Researcher: The target is a co-chaperone DjlA N-terminal domain-containing protein from Hyphomicrobiales, possibly just one domain of it: MMTPTDNTPDPTPGSSLALSPQAAVMFCLLAVAQADGPVCARELALIARLVDTPETGDTSSLALARDLLGAEDGLESGLVLVCAALDRARRAQAYALAADFVMLNAQITPEEMRLLDILAENFRLNPLTRAAIDTAAQIRLAPELEHYD

The starting design is a 94-residue minibinder: SRKAEAVRFLLEAAVQVFRAAGVPAEQLRELEELRDEHEERVEELEGDDEGQDEAADEAVARLRRLLAELPGKFAKFVVLEQWNVNRLMDAVNN

Folding the sequences together gives this model.
């Protein structure tokens, strides 16, 4: 047998896919960034800044996440894979990065806020835990948040 | 009560955010007073969950007014704090 899925060749994308934690995090950030339109270069640069470790800045994780989001019902189906890939601590971490993205983006849009709600709901974050994450982000990022025009 | 505890958290968090954002001392002082008043009120109403819930609603209304009074340069913080309040209050009311 050539793979853990028995005697088949490497599966096509999406047939037996399990996300790495890095790809799952990238999916979350791209989902939020894509909430109100195509992801621009500025938003990709911000995502790259936020995932500044070699493992989380991997271009194959970005490409996989983009492909998943582009599929029919990509948000819903991708979040199932994300939840399978991330334990509780990593879910909170992924949410925190997505919140940082929203707060550091040029404009805070209702679509991005709705996506944060969707992430928190799918991750089953305790409301106080979520509020603590959001509060900590505002405190940490305060020097960069003073301009909103 | 759950609501009163959630509001205690919201008020303390808002104080910390206001300090980090550099909100003027007058508005920060008003928020700190609201936090302290809420804590005293909840303690006075020990064992009275319905009374504590009502006090929490009054504290939230006061917090929303303080946020609305902030100068426009704090608009991003206001939006984010209103969102935090809305999400946590939705959770405790449901």
């Amino acid at each position: 047998m050539m793979t853990p899925t028995d005697n088949t060749p490497d599966p096509t994308p999406g047939s037996s896919l399990a996300l790495s934690p890095q790809a799952a995090v990238m999916f979350c950030l791209l989902a939020v960034a894509q909430a109100d339109g195509p992801v621009c270069a500025r938003e990709l640069a911000l995502i790259a800044r936020l995932v500044d470790t070699p493992e989380t800045g991997d271009t194959s994780s970005l490409a996989l996440a983009r492909d998943l989001l582009g599929a029919e019902d990509g948000l819903e189906s991708g979040l199932v894979l994300v939840c399978a890939a991330l334990d509780r601590a990593r879910r909170a971490q992924a949410y925190a990065l997505a919140a940082d993205f929203v707060m550091l983006n040029a404009q805070i849009t209702p679509e991005e806020m709705r996506l944060l709600d969707i992430l928190a709901e799918n991750f089953r974050l305790n409301p106080l835990t979520r509020a603590a994450i959001d509060t900590a982000a505002q405190i940490r990022l305060a020097p960069e948040l003073e301009h909103y025009d | 009560s759950r609501k009163a505890e959630a509001v205690r958290f919201l008020l303390e968090a808002a104080v910390q955010v206001f300090r980090a954002a550099g909100v003027p001392a007058e508005q920060l002082r008003e928020l700190e007073e609201l936090r302290d008043e809420h804590e005293e009120r909840v303690e006075e109403l020990e064992g009275d969950d319905e009374g504590q819930d009502e006090a929490a609603d009054e504290a939230v209304a006061r917090l929303r007014r303080l946020l609305a009074e902030l100068p426009g340069k704090f608009a991003k913080f206001v939006v984010l704090e209103q969102w935090n309040v809305n999400r946590l209050m939705d959770a405790v009311n449901n």

Where do they meet?

Modeller: At a mostly helical site. Binder helix 1 lies along the target from Leu128 to Ile139, while helix 4 reaches from target Pro127 across to Met103, Ile108 and Leu145. All structures and binding changes here are computed, not measured. Each design is compared with the baseline, the best design so far.

Researcher: Should I expect p.Val17Leu to boost binding?

Modeller: No, expect a steep decline. Val17, on binder helix 1, rests against target Gln138. With leucine, no reliable bound arrangement emerges. The longer side chain may crowd the target helix, but there are no new contacts to confirm that.

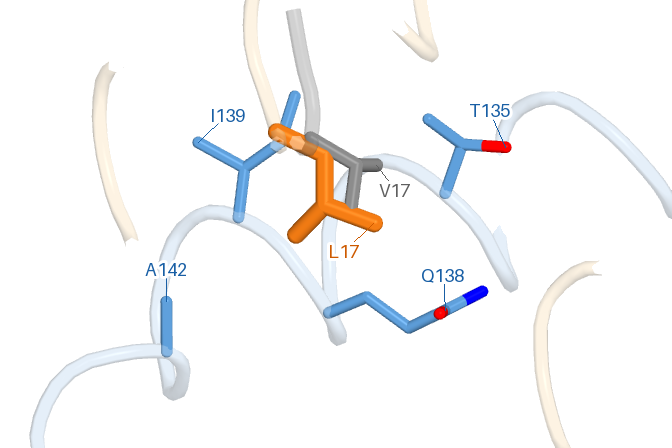
The p.Val17Leu edit, with the old side chain gray, the new one orange, and target Thr135, Gln138, Ile139 and Ala142 blue. Throughout, dashed lines are the polar contacts of just the one model drawn; some don't hold up in repeat predictions, and the text doesn't count them.

Researcher: Would p.Leu88Tyr disrupt binding to the target?

Modeller: Yes, predicted binding is severely disrupted. Leu88, on binder helix 4, sits against target Pro127 and Leu128, and the tyrosine version cannot be placed with confidence. A large ring with a hydroxyl probably fits this nonpolar patch poorly.

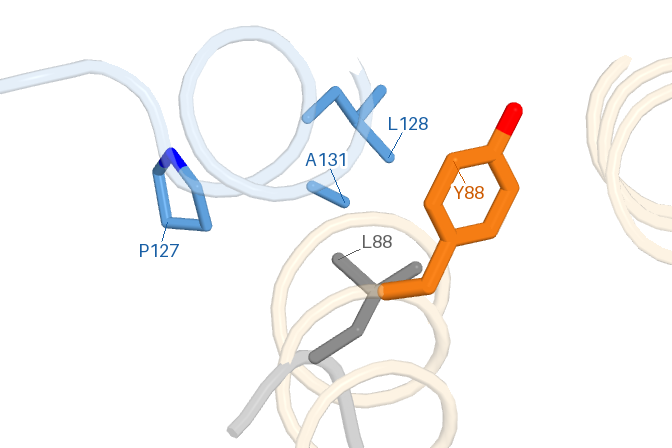
The p.Leu88Tyr edit beside target Pro127, Leu128 and Ala131.

Researcher: Is the p.Phe9Asn design a stronger or weaker binder than the baseline?

Modeller: Far weaker, by prediction. Phe9, on binder helix 1, covers target Leu128, Ala131 and Ala132. With asparagine, the binder's placement becomes uncertain. A small polar amide presumably cannot replace the ring over that hydrophobic surface.

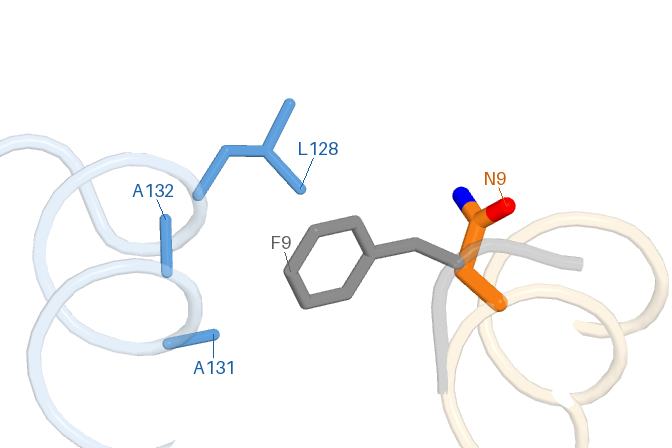
The p.Phe9Asn edit beside target Leu128, Ala131 and Ala132.

Researcher: What's the binding outcome of p.Glu81Gln?

Modeller: A predicted improvement. Glu81, on binder helix 4, only grazes target Gln138, whereas glutamine hydrogen-bonds to it. The amide keeps the same reach, drops the charge and can donate as well as accept a hydrogen bond, which likely makes it a better partner. Gln81 joins the baseline.

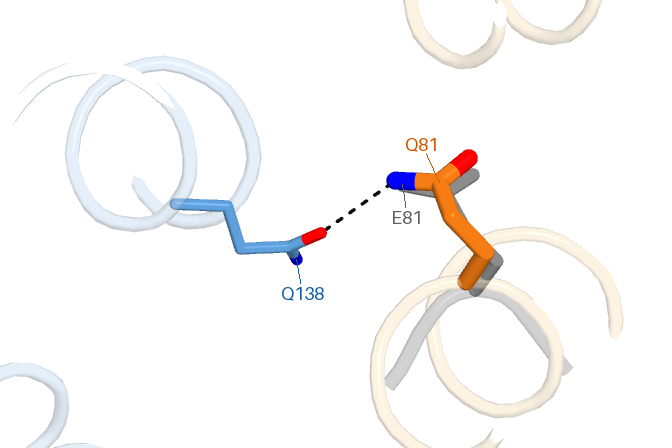
The p.Glu81Gln edit beside target Gln138.

Researcher: State how p.Ala55Val + p.Asn84Gln alters the interaction between binder and target.

Modeller: The modelled interaction is enhanced. Binder position 55, in helix 3, has no lasting target contact before or after. On helix 4, Gln84 keeps asparagine's hydrogen bond to target Thr135 and adds packing against Ala131. Its extra methylene is a plausible cause, though the two edits' effects cannot be separated. Both are carried forward.

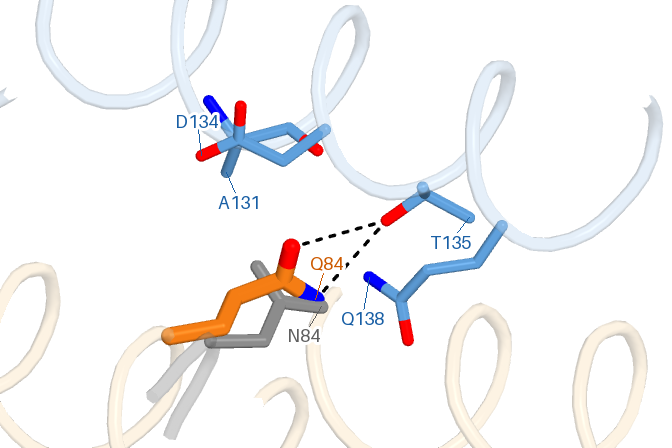
The p.Asn84Gln edit among target Ala131, Asp134, Thr135 and Gln138.

Researcher: Should I expect p.Phe77Val + p.Gln84Phe to boost binding?

Modeller: No, expect a large decline. Phe77, on binder helix 4, touches target Ala142, Leu145 and Glu146, but valine reaches only Leu145. Phe84 still meets target Ala131 but loses the hydrogen bond to Thr135. Binder Phe9 and Leu88 also lose target Leu128, and Leu88 loses Pro127. Either edit, or both, could be responsible.

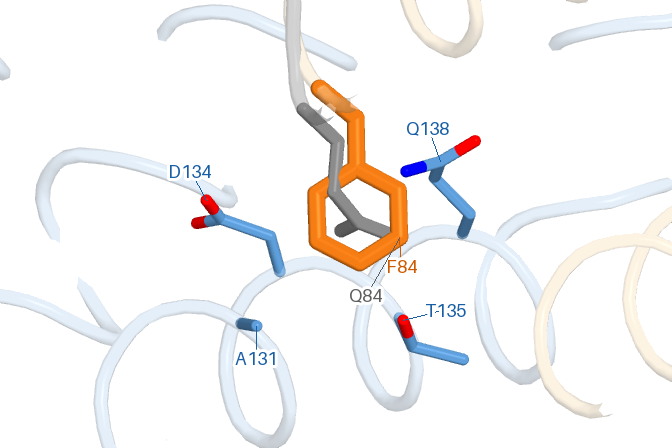
The p.Gln84Phe edit among target Ala131, Asp134, Thr135 and Gln138.

Researcher: Would p.Gln84Lys disrupt binding?

Modeller: Yes, computed binding falls sharply. Lysine hydrogen-bonds to target Thr135 and Gln138 but gives up glutamine's packing against Ala131, and binder Phe77 loses all its packing partners. Accommodating the long, charged side chain may shift helix 4 at a cost the extra hydrogen bond cannot repay.

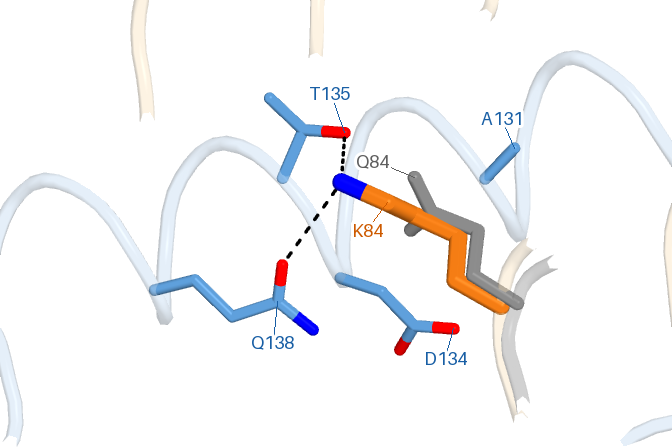
The p.Gln84Lys edit among target Ala131, Asp134, Thr135 and Gln138.

Researcher: Is p.Phe9Ser stronger or weaker than the baseline?

Modeller: Much weaker in the prediction. Serine holds none of the ring's contacts with target Leu128, Ala131 and Ala132, and binder Phe77 again comes away from the target. Together with the asparagine result, this suggests that a large hydrophobic surface at position 9 helps seat the whole binder.

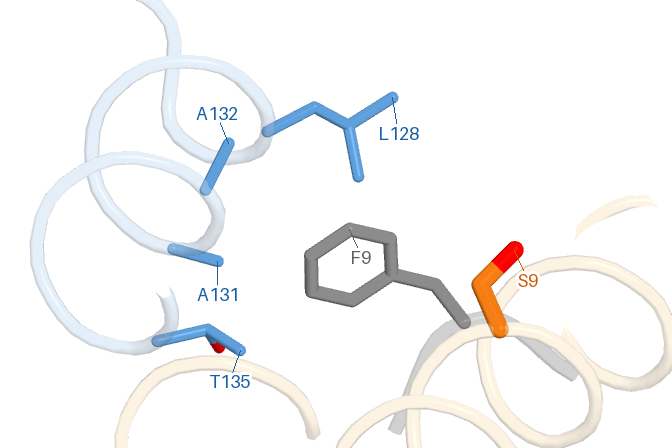
The p.Phe9Ser edit near target Leu128, Ala131, Ala132 and Thr135.

Researcher: What's the binding outcome of p.Val17Thr + p.Arg87Gln?

Modeller: A predicted reduction. Binder Thr17 keeps valine's contact with target Gln138 and adds Thr135. On helix 4, Arg87 forms a salt bridge with target Asp117 and leans on Arg130; glutamine keeps that packing and replaces the bridge with hydrogen bonds to both. Binder Phe77 loses its packing, which may outweigh those gains, but neither edit can be singled out.

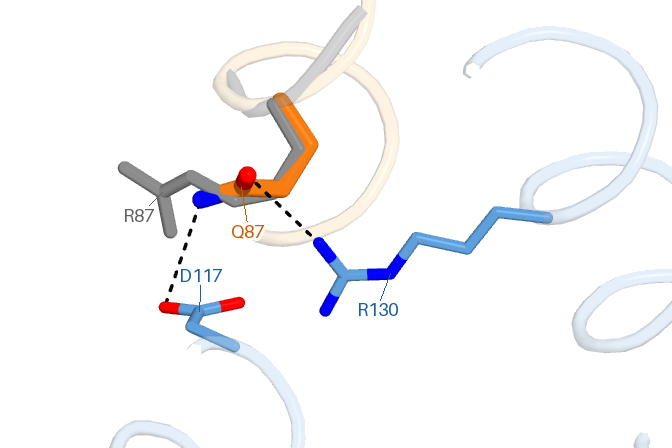
The p.Arg87Gln edit beside target Asp117 and Arg130.

Researcher: How does p.Leu80Phe alter the interaction?

Modeller: The modelled interaction is diminished. Leu80, on binder helix 4, nestles among target Met103, Ile108 and Gln138. Phenylalanine trades Ile108 for Met113, Leu116 and Asp134. That broader reach doesn't explain the decline; perhaps the rigid ring fits less comfortably than leucine.

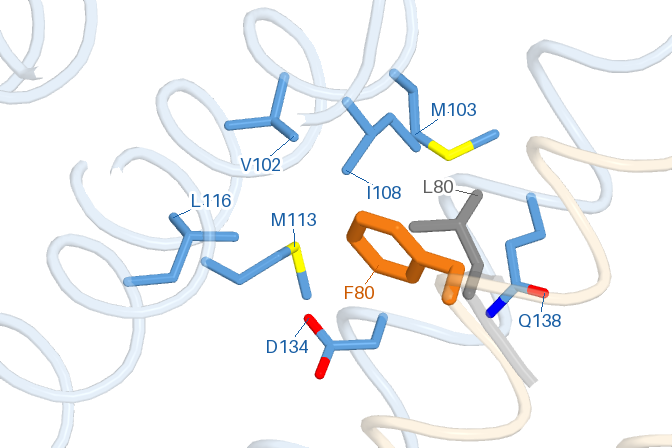
The p.Leu80Phe edit among target Met103, Ile108, Met113, Leu116, Asp134 and Gln138.

Researcher: Should I expect p.Ala13His + p.Arg87Asn to boost binding?

Modeller: No, expect no real change. On binder helix 1, His13 keeps alanine's contact with target Thr135, hydrogen-bonds to it and reaches Ala132. Binder Asn87 swaps the salt bridge to target Asp117 for a hydrogen bond and loses Arg130, while binder Lys76 loses its bond to the target's Met103 backbone. Gains and losses may cancel. The baseline stays.

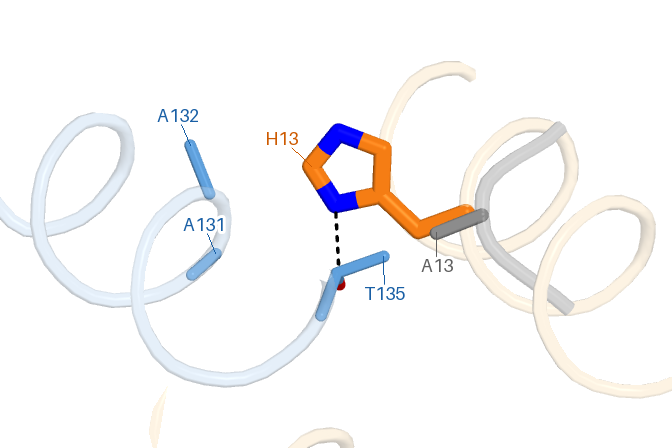
The p.Ala13His edit beside target Ala131, Ala132 and Thr135.

Researcher: Would p.Gln81Met disrupt binding?

Modeller: Yes, binding is predicted to weaken. Methionine is similar in size but only brushes target Gln138, and the hydrogen bond disappears. Glutamate also lacks that bond and trails glutamine, so the amide itself appears to matter, beyond simply removing a charge.

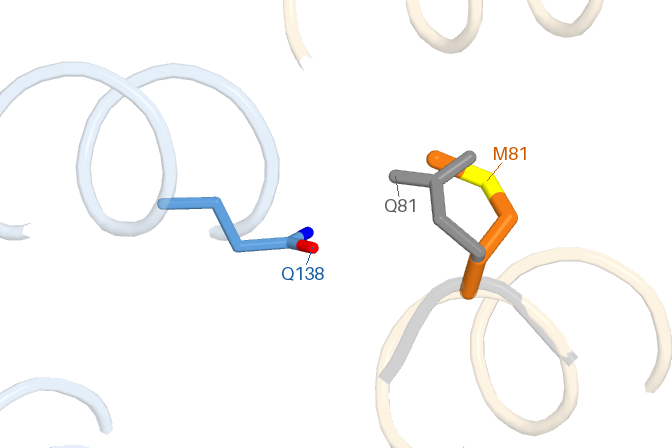
The p.Gln81Met edit beside target Gln138.

Researcher: Is p.Ala91Val stronger or weaker than the baseline?

Modeller: Neither, it is predicted to be about on par. Near the end of binder helix 4, either residue touches target Pro127. A salt bridge appears between binder Lys73 and target Glu146 without evident benefit. This edge seems to tolerate a little more bulk, and alanine stays.

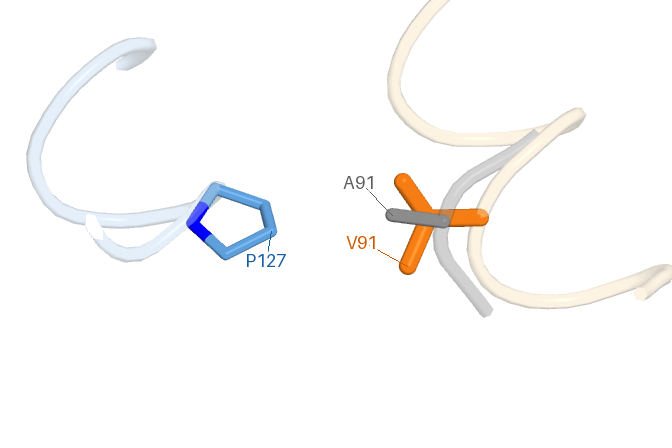
The p.Ala91Val edit beside target Pro127.

Researcher: What's the binding outcome of p.Trp83His?

Modeller: No meaningful shift is predicted. Trp83, on binder helix 4, spreads over target Met113, Leu116, Arg130 and Asp134. Histidine keeps only Met113 but hydrogen-bonds to Asp117, and binder Leu80 picks up Met113 too. These additions may offset the smaller ring. Tryptophan remains.

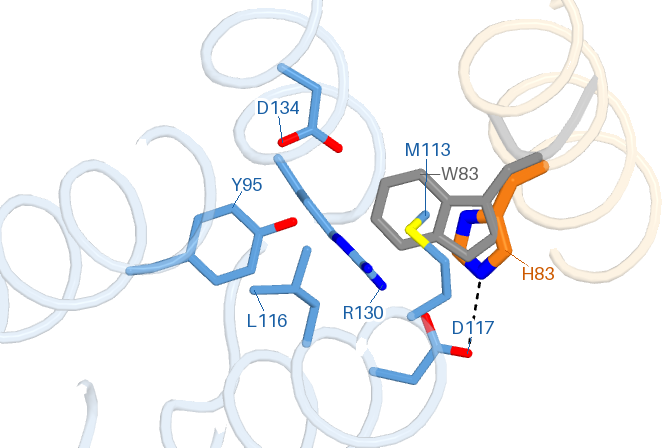
The p.Trp83His edit among target Tyr95, Met113, Leu116, Asp117, Arg130 and Asp134.

Researcher: State how p.Arg87Tyr alters the interaction.

Modeller: The computed interaction is enhanced. Tyrosine gives up the salt bridge to target Asp117 but stays against Arg130, adds Ala131 and hydrogen-bonds to Asp134. Nearby, binder Gln84 trades its packing against target Ala131 for a bond to that residue's backbone and contact with Asp134. A neutral ring with a polar tip may suit this mixed surface better than a positive charge beside Arg130. Tyr87 enters the baseline.

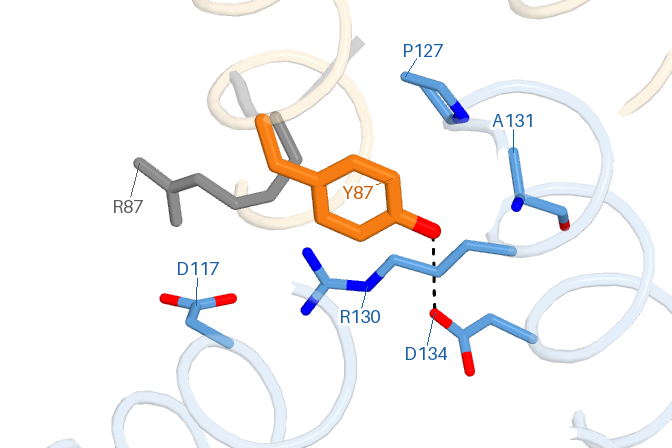
The p.Arg87Tyr edit among target Asp117, Pro127, Arg130, Ala131 and Asp134.

Researcher: Should I expect p.Phe9Tyr to boost binding?

Modeller: No, expect little change. Tyrosine still covers target Leu128 and Ala131, though not Ala132, and binder Ala75 gains contact with target Tyr148. The ring apparently preserves what asparagine and serine cannot, while the hydroxyl offers no clear advantage. Phe9 stays.

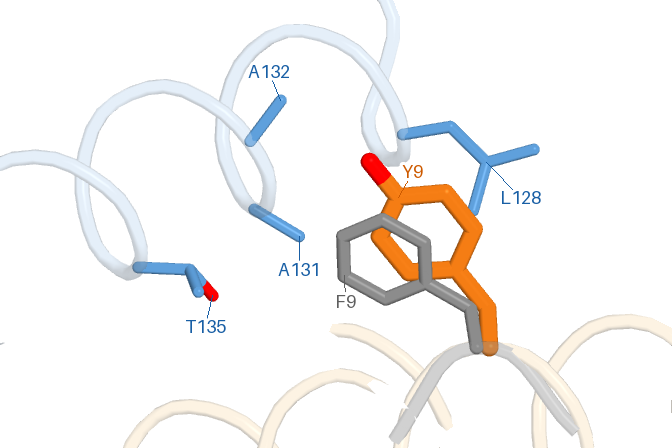
The p.Phe9Tyr edit near target Leu128, Ala131, Ala132 and Thr135.

Researcher: Which design is best overall?

Modeller: The one carrying p.Ala55Val + p.Glu81Gln + p.Asn84Gln + p.Arg87Tyr, which has a confidently modelled interface and is predicted to bind far better than the start: SRKAEAVRFLLEAAVQVFRAAGVPAEQLRELEELRDEHEERVEELEGDDEGQDEVADEAVARLRRLLAELPGKFAKFVVLQQWQVNYLMDAVNN

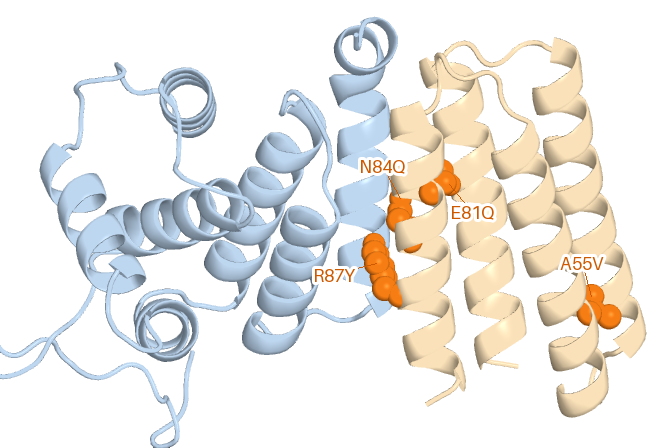
The final complex, with the target pale blue, the binder pale orange and the side chains that differ from the start as orange spheres.

Researcher: What does this target want from a binder?

Modeller: The predictions favor fitted hydrophobic contacts around neutral hydrogen-bonding groups. On binder helix 1, that means an aromatic ring at 9 over target Leu128 and Ala131, and compact valine at 17. On helix 4, they favor leucine at 80 and 88, and probably phenylalanine at 77, whose packing is lost in several poorer designs. For polar contacts, they favor glutamine at 81 and 84, facing target Gln138 and Thr135, and tyrosine at 87, reaching target Asp134. Binder position 83 accepts tryptophan or histidine, and 91 alanine or valine.

They argue against small polar residues at 9, leucine at 17, aromatic bulk at 80 or 88, and replacing the amides with methionine at 81 or lysine at 84.